Student: The target is a hydrogenase maturation protease from Geobacteraceae.

Target sequence: MTAGTVIIGMGNPLLSDDGVGIAVAHAVAERLQRTMKLTVTELHTGGIRLMEAMAGFKRAVVVDAMLSGAAPGTLLQFDPADFVTTKNTFSSHDTDFATAYDLGRMAGVSLPEQVSFWGIEAREFDLFGEQFTDEVAAAVPGAVDRIIAQLVAWEGEA

Starting minibinder: DKKKHYRKILQVLLAIDDINNVSDEKIDELAKFVLKILKKGEPGVYEFKNFRFILNKDGFLTRVEYKNDKKSLIFDIE

The two are predicted to dock like this:
């Protein structure tokens, strides 16, 4: 039997909005732990370590802060096909992961069948602070709801 | 087989990352370089920063060498 679903919150909770992915991941896990098999993990680094963190799970959701020029609090979603084949430049973590995913696949690592990446546009990421900016804080409930909807949809497809 | 070879390469990259433990960006740049030369598949010696990568006649990575002023490491693969 597969190991279920992992939700991976990325970032640094001490750097203002750079902690938003971690906060969202925990909020999702808190709301869903009694209704589905869900593991929550925190990472500060992407690439090969991110690929390893999802190894052995059937499904993975990754939540991270972004700096792409969109309005702070904007939520974006990608799936594995878009992520692997796209050369988009709104996150250096995306290009590192594409390489790591390829390497893992070639190495026979048991990677999830369904992977979804979620980016939340940050306003401040280099300032020490545990609080989010107003725009990013306001976006958290909606991001949590949309990620939960994705996870529920995946369970319904079984 | 090729999966076993790539698995050993992944293990070597992770071992290098554990030793340096400075930045994922550094190890992920190394991974990008390694994947690039393996996809090309031409035998030879390839250099990236303080690393040397030795591909044999079959295009397999057989050795990774690292050397700076203080440290020298060799990883033999198969």
């Amino acid at each position: 039997m597969t190991a279920g679903t992992v939700i991976i919150g990325m970032g640094n909770p001490l750097l203002s909005d750079d902690g938003v992915g971690i906060a969202v991941a925990h909020a999702v896990a808190e709301r869903l732990q009694r209704t589905m098999k869900l593991t929550v993990t925190e990472l500060h680094t992407g690439g090969i370590r991110l690929m390893e963190a999802m190894a052995g799970f059937k499904r993975a959701v990754v939540v991270d802060a972004m700096l792409s020029g969109a309005a702070p609090g904007t939520l974006l979603q990608f799936d594995p096909a878009d992520f692997v084949t796209t050369k988009n430049t709104f996150s250096s973590h995306d290009t590192d992961f594409a390489t790591a995913y390829d390497l893992g696949r070639m190495a026979g690592v048991s990677l999830p069948e369904q992977v979804s990446f979620w980016g939340i546009e940050a306003r401040e990421f280099d300032l020490f602070g545990e609080q989010f900016t107003d725009e990013v804080a306001a976006a958290v409930p909606g991001a949590v709801d949309r990620i939960i909807a994705q996870l529920v949809a995946w369970e319904g497809e079984a | 087989d090729k999966k076993k070879h790539y698995r050993k390469i992944l293990q070597v990259l992770l071992a290098i990352d554990d030793i340096n433990n400075v930045s994922d960006e550094k190890i992920d740049e190394l991974a990008k370089f390694v994947l690039k030369i393996l996809k090309k598949g031409e035998p030879g010696v390839y250099e990236f920063k303080n690393f040397r990568f030795i591909l044999n006649k079959d295009g397999f990575l057989t050795r990774v060498e690292y050397k700076n002023d203080k440290k020298s490491l060799i990883f033999d693969i198969e």

Tutor: All structures and binding outcomes here are computational estimates, and none has been measured.

Student: In the binder, K3 rests on target A107 and G108, D18 pairs with target R49, D28 hydrogen-bonds to the target's I48 backbone, and K39 grazes target D102. Does K3W/D18W/D28W/K39I tend to improve or spoil binding?

Tutor: It is predicted to spoil it badly, leaving no reliable pose. Bulky tryptophans may not fit, but no single mutation can be blamed.

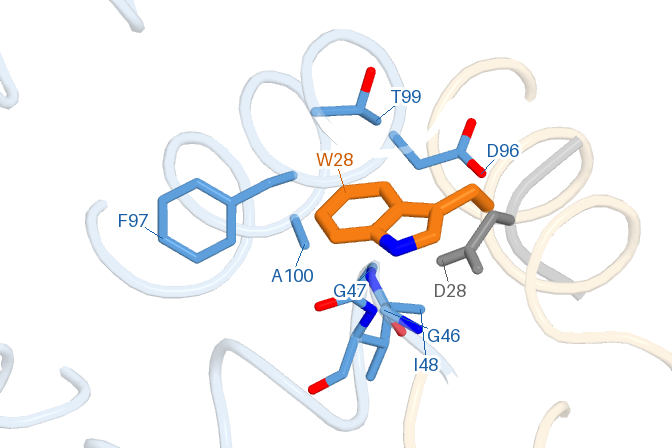
D28W overlaid on the earlier pose near target G47, I48 and D96, with the old side chain gray, the new one orange and target residues blue. Each close-up shows one of several predicted models, with close polar atoms joined by dashes; the text goes by what most predictions agree on, which may be fewer bonds.

Student: Binder D28 also lies against target G47 and the like-charged D96. Is D28N alone bad news?

Tutor: Yes, predicted binding suffers greatly, and the pose becomes uncertain. The contacts don't explain why, since asparagine should ease the repulsion.

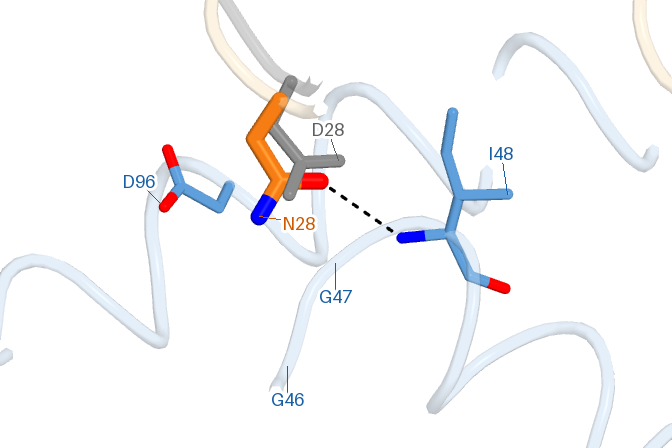
D28N beside target G46, G47, I48 and D96.

Student: Binder K32 touches target T99 and forms a salt bridge with D96. Does K32E raise, lower or preserve binding?

Tutor: It lowers it in the model. Glutamate puts a negative charge beside target D96, probably turning attraction into repulsion.

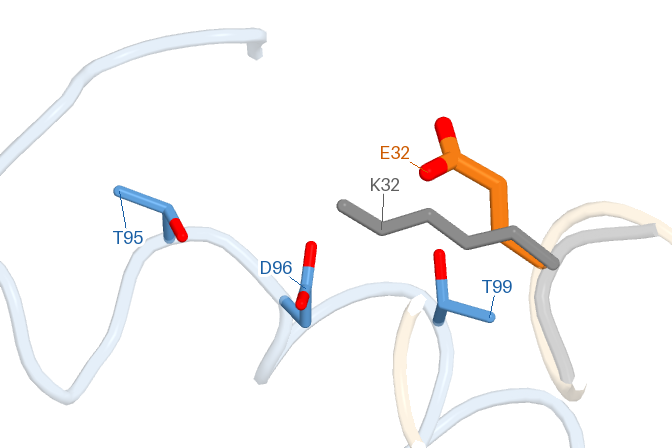
K32E beside target T95, D96 and T99.

Student: Binder D17 pairs with target R49, while L13 and A31 brush target I48. If the design acquires K3G/L13F/D17E/A31Y, which way does binding move?

Tutor: Sharply downward, the prediction says, with no dependable pose. The new rings might crowd target I48, though the other mutations could matter too.

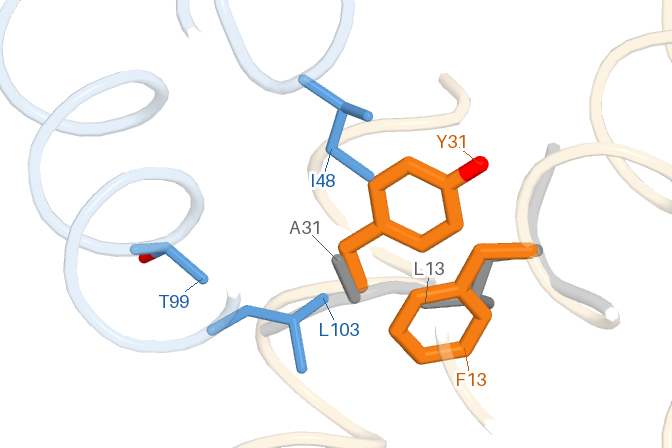
A31Y and L13F overlaid on the earlier pose near target I48, T99 and L103.

Student: Binder L14 sits against target I48 and E52, and D24 has no lasting contact. Which way does K3Q/L14G/D17H/D24E shift affinity?

Tutor: Predicted affinity drops steeply, and no clear pose emerges. Glycine removes a nonpolar side chain and tends to weaken helices, making L14G one suspect.

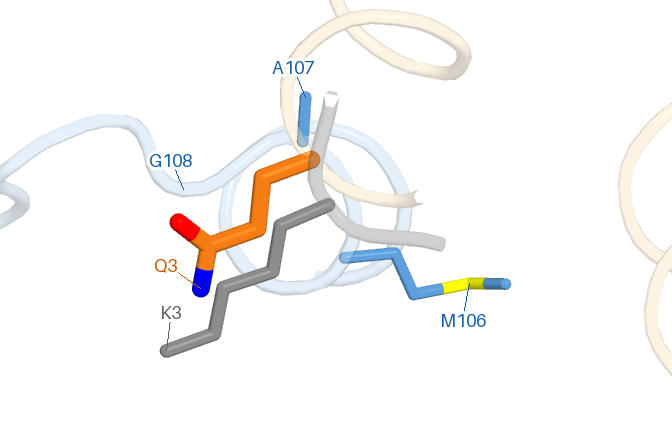
K3Q beside target M106, A107 and G108.

Student: K3Q/D69P combines that mutation beside target A107 and G108 with one in a binder loop that makes no steady contact. Does it improve or spoil binding?

Tutor: It is predicted to improve it, so this variant becomes the current lead. Binder Q3 keeps the lysine's contacts, and L14 now reaches target R49. Proline might stiffen the loop, but the two effects can't be separated.

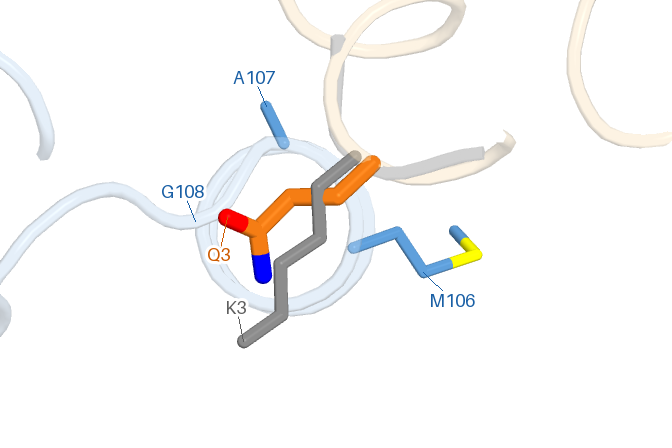
K3Q beside target M106, A107 and G108.

Student: Binder R7 hydrogen-bonds to the target's A107 backbone, and K32 now bonds to target T95 as well as D96. Is R7L/K32E bad news?

Tutor: Yes, modelled binding suffers. Binder L7 touches target A107 without the hydrogen bond, and E32 only skims T99. The lost polar contacts probably matter, consistent with K32E alone.

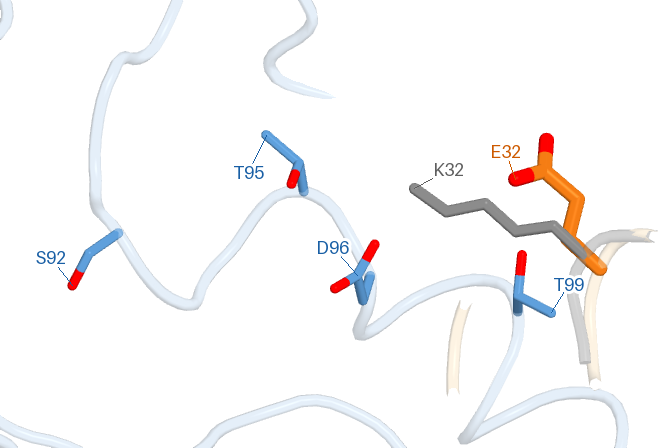
K32E beside target T95, D96 and T99.

Student: K32F/N56D replaces the same lysine and a binder loop residue with no steady contact. Does it raise, lower or preserve binding?

Tutor: It lowers predicted binding. Binder F32 hardly reaches target T99, and D56 makes no contact. A ring seems a poor substitute for a charge that complements target D96.

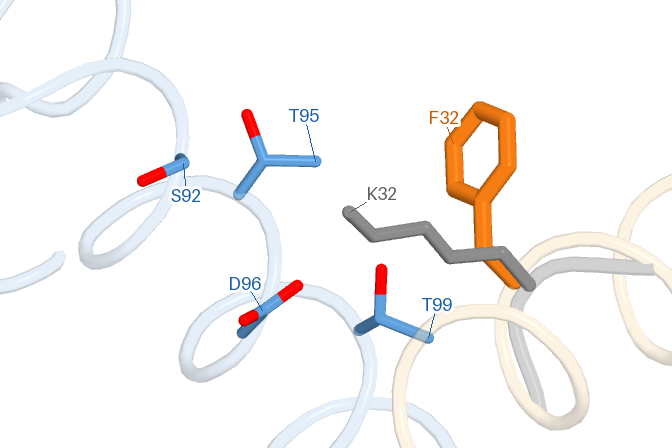
K32F beside target T95, D96 and T99.

Student: Binder L10 nestles against target M51 and L103. Suppose the current lead acquires R7Y/L10Y/L13K/A31G. Where does binding go?

Tutor: Far downward in the model, without a trustworthy pose. Tyrosine may be too large there, and binder K13 would bring charge toward nonpolar target I48 and L103.

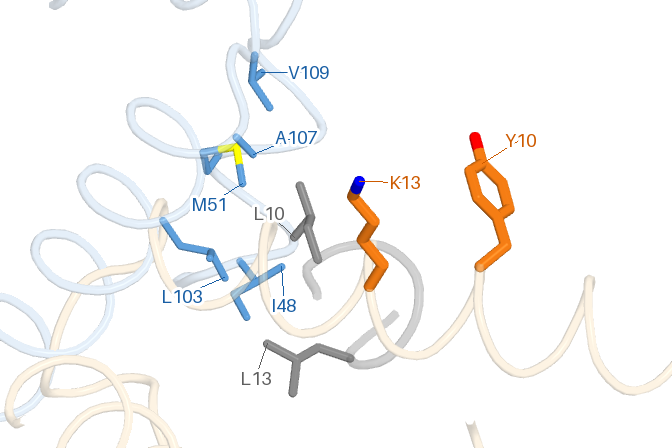
L10Y and L13K overlaid on the earlier pose near target I48, M51 and L103.

Student: Binder L14 and I27 both lean on target I48. Which way does R7H/L10A/L14Q/I27E shift affinity?

Tutor: Expected affinity falls greatly, and the pose is unresolved. Shrinking binder L10 while making its neighbours polar plausibly strips the cover from the target's hydrophobic patch.

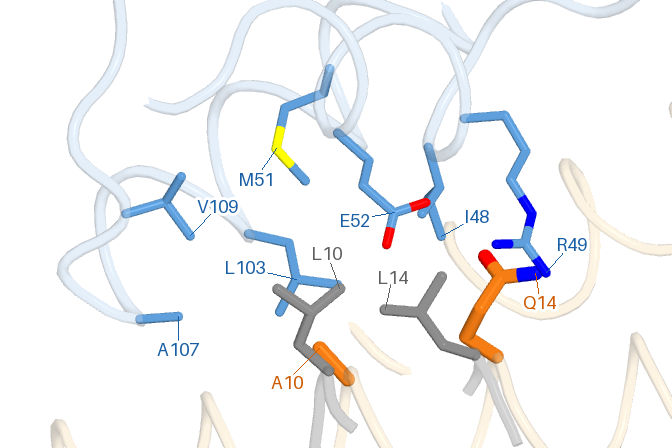
L14Q and L10A overlaid on the earlier pose near target I48, M51 and L103.

Student: Binder D17 has a salt bridge with target R49. Does D17R tend to improve or spoil binding?

Tutor: It improves predicted binding and joins the current lead. Binder R17 lies along target R49, despite their like charges, and pairs with target E52. Binder D18 loses its bridge to R49, but D24 forms one. Binder L10 also gains target A107, while L14 loosens its contacts. Engaging both target charges probably outweighs the losses.

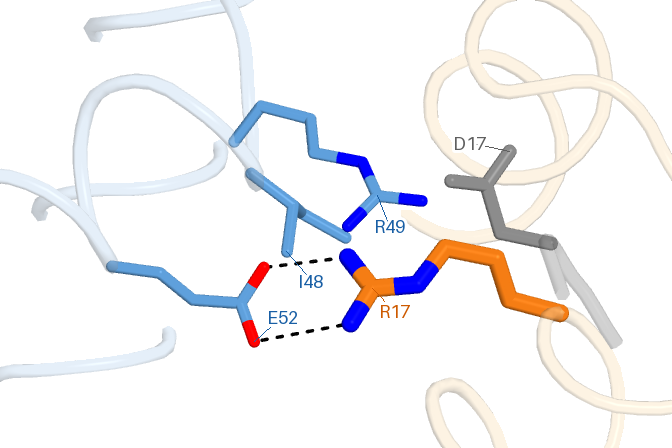
D17R beside target I48, R49 and E52.

Student: Binder Y6 lies on target M106 and A107, and D24 now holds target R49. Is Y6W/D24E/D28N/A31Y bad news?

Tutor: Yes, computed binding suffers badly, with no credible pose. Larger rings or a longer acid could disturb the fit, but the cause isn't isolated.

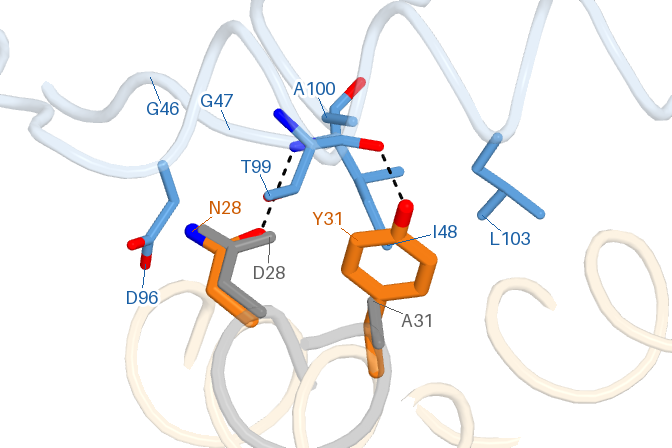
D28N and A31Y near target G47, I48, D96 and T99.

Student: Binder Q3 rests on target A107 and G108, while I9 has no lasting contact. Does Q3I/I9M raise, lower or preserve binding?

Tutor: The prediction is that it lowers it. Binder I3 only grazes its site, M9 just brushes target L103, and L10 loses L103. The first helix may sit less snugly.

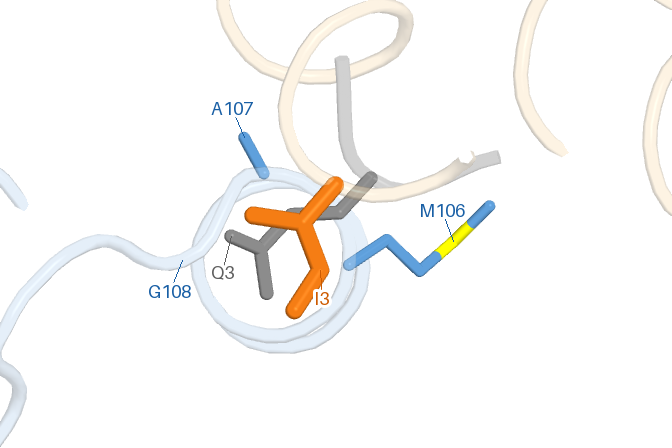
Q3I beside target M106, A107 and G108.

Student: Binder L10 touches target M51, L103 and A107. If the current lead acquires Q3E/L10I, which way does binding move?

Tutor: Steeply downward in the model, and no pose is convincing. Isoleucine branches nearer the backbone and may fit poorly, though the new charge at binder position 3 could also contribute.

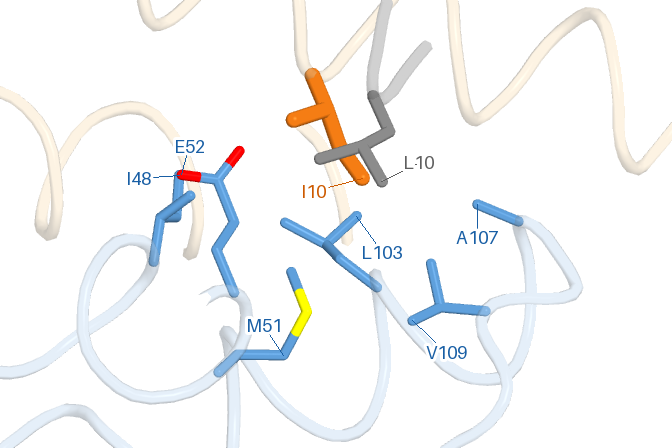
L10I beside target M51, L103 and A107.

Student: Binder R17 lies along target R49 and pairs with E52. Which way does R17K shift affinity?

Tutor: Predicted affinity drops sharply, with no reliable pose. Positive charge alone seems insufficient. Arginine's longer reach and flat, hydrogen-bonding tip may be what suits this pair.

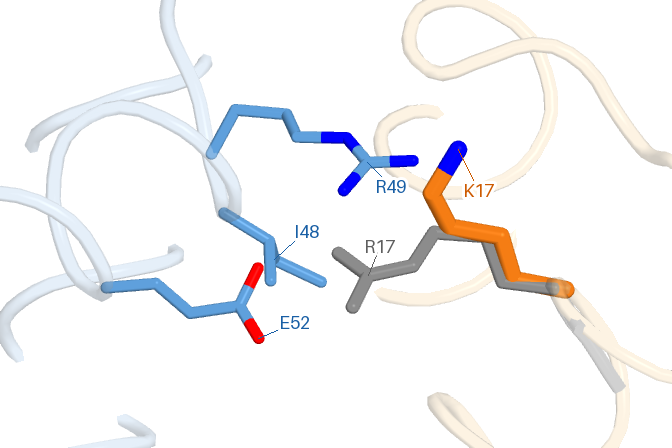
R17K overlaid on the earlier pose near target I48, R49 and E52.

Student: Y6K/R17Y/D24T/K32R changes the binder's partners for target M106, E52, R49 and D96. Does it improve or spoil binding?

Tutor: It is expected to spoil it severely, leaving the pose uncertain. Binder positions 17 and 24 both lose the charges behind their salt bridges, so this says little about K32R itself.

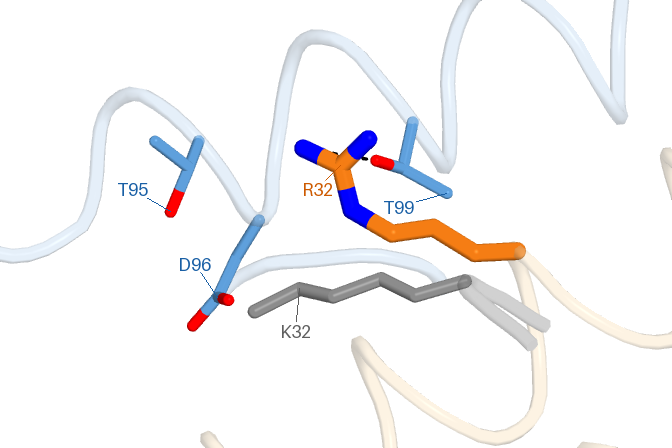
K32R beside target T95, D96 and T99.

Student: Binder L35 covers target T99, L103 and M106, and L14 now only skims target I48 and E52. Is Y6G/L14I/R17W/L35S bad news?

Tutor: Yes, predicted binding suffers greatly, and no firm pose remains. Glycine and serine probably uncover target M106, while tryptophan cannot form a salt bridge with E52.

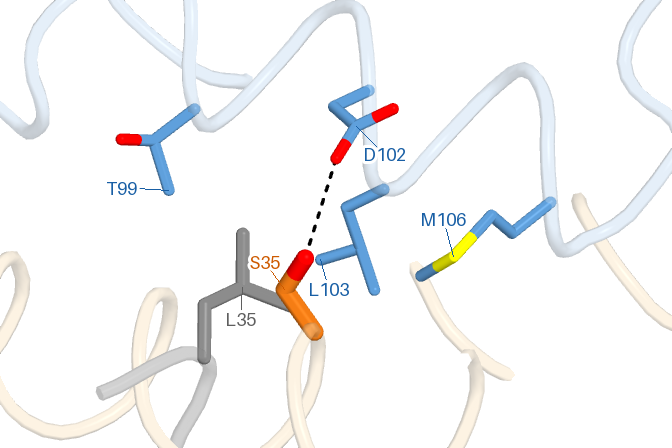
L35S beside target T99, L103 and M106.

Student: Binder D28 still bonds to the target's I48 backbone beside D96, and K57 has no steady contact. Does D28N/K57E raise, lower or preserve binding?

Tutor: It roughly preserves modelled binding, so the current lead stays. Binder N28 bonds to the backbone of both target G46 and I48, without the repulsion. Binder K39 pairs with target D102, and Y6 gains target L103 as L35 loses it. Given its result in the starting design, D28N seems to depend on context.

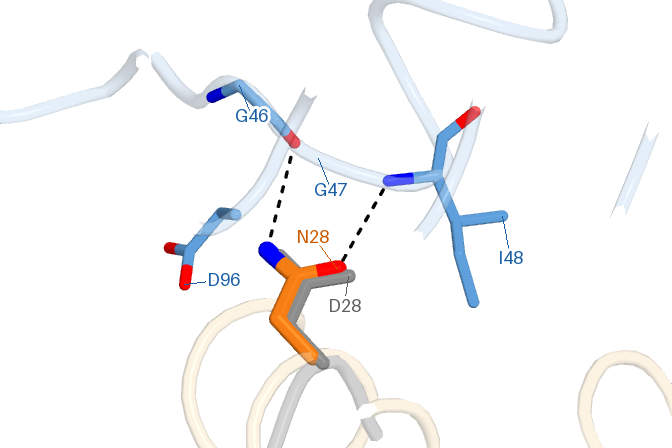
D28N beside target G46, G47, I48 and D96.

Student: Binder F53 and D76 sit in strands with no lasting target contact. If the current lead acquires D28N/L35M/F53L/D76E, where does binding go?

Tutor: Upward, the model predicts, and this variant becomes the current lead. Binder N28 again bonds to the target's G46 and I48 backbone. Binder M35 keeps target T99 and L103 and trades M106 for D102, while L53 and E76 stay off the interface. Flexible methionine may complement the asparagine, but no mutation earns the credit alone.

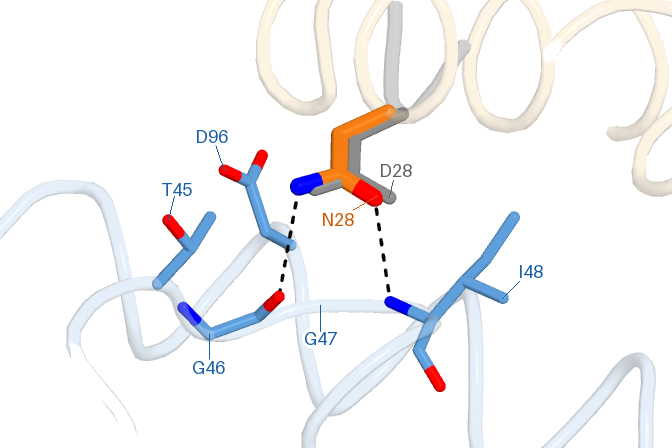
D28N beside target G46, G47, I48 and D96.

Student: Which design is best overall?

Tutor: That one, carrying K3Q/D17R/D28N/L35M/F53L/D69P/D76E. It has a confidently modelled interface and is predicted to bind far better than the start.

Final sequence: DKQKHYRKILQVLLAIRDINNVSDEKINELAKFVMKILKKGEPGVYEFKNFRLILNKDGFLTRVEYKNPKKSLIFEIE

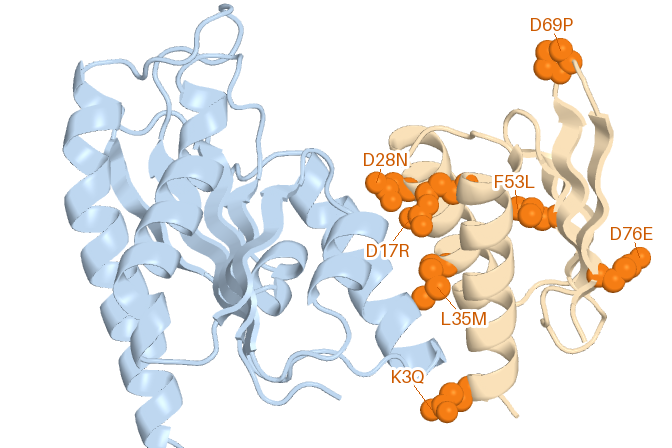
The final complex, with the target pale blue, the binder pale orange and side chains that differ from the start as orange spheres.

Student: What does this target want from a binder?

Tutor: The predictions favor nonpolar packing flanked by matched charges. Binder Y6, L10 and M35 cover the patch formed by target M51, L103, M106 and A107, with Q3 at its edge. Among the charges, they favor arginine at binder position 17 for target E52, aspartate at 24 for R49, and lysine at 32 for D96. Position 28 hydrogen-bonds to the target backbone, and asparagine suits it in some backgrounds only.

They disfavor an acid at binder position 32 and lysine at 17. Variants that add bulky rings to the interface, or make its leucines small or polar, also fare poorly, though that evidence comes from combined mutations.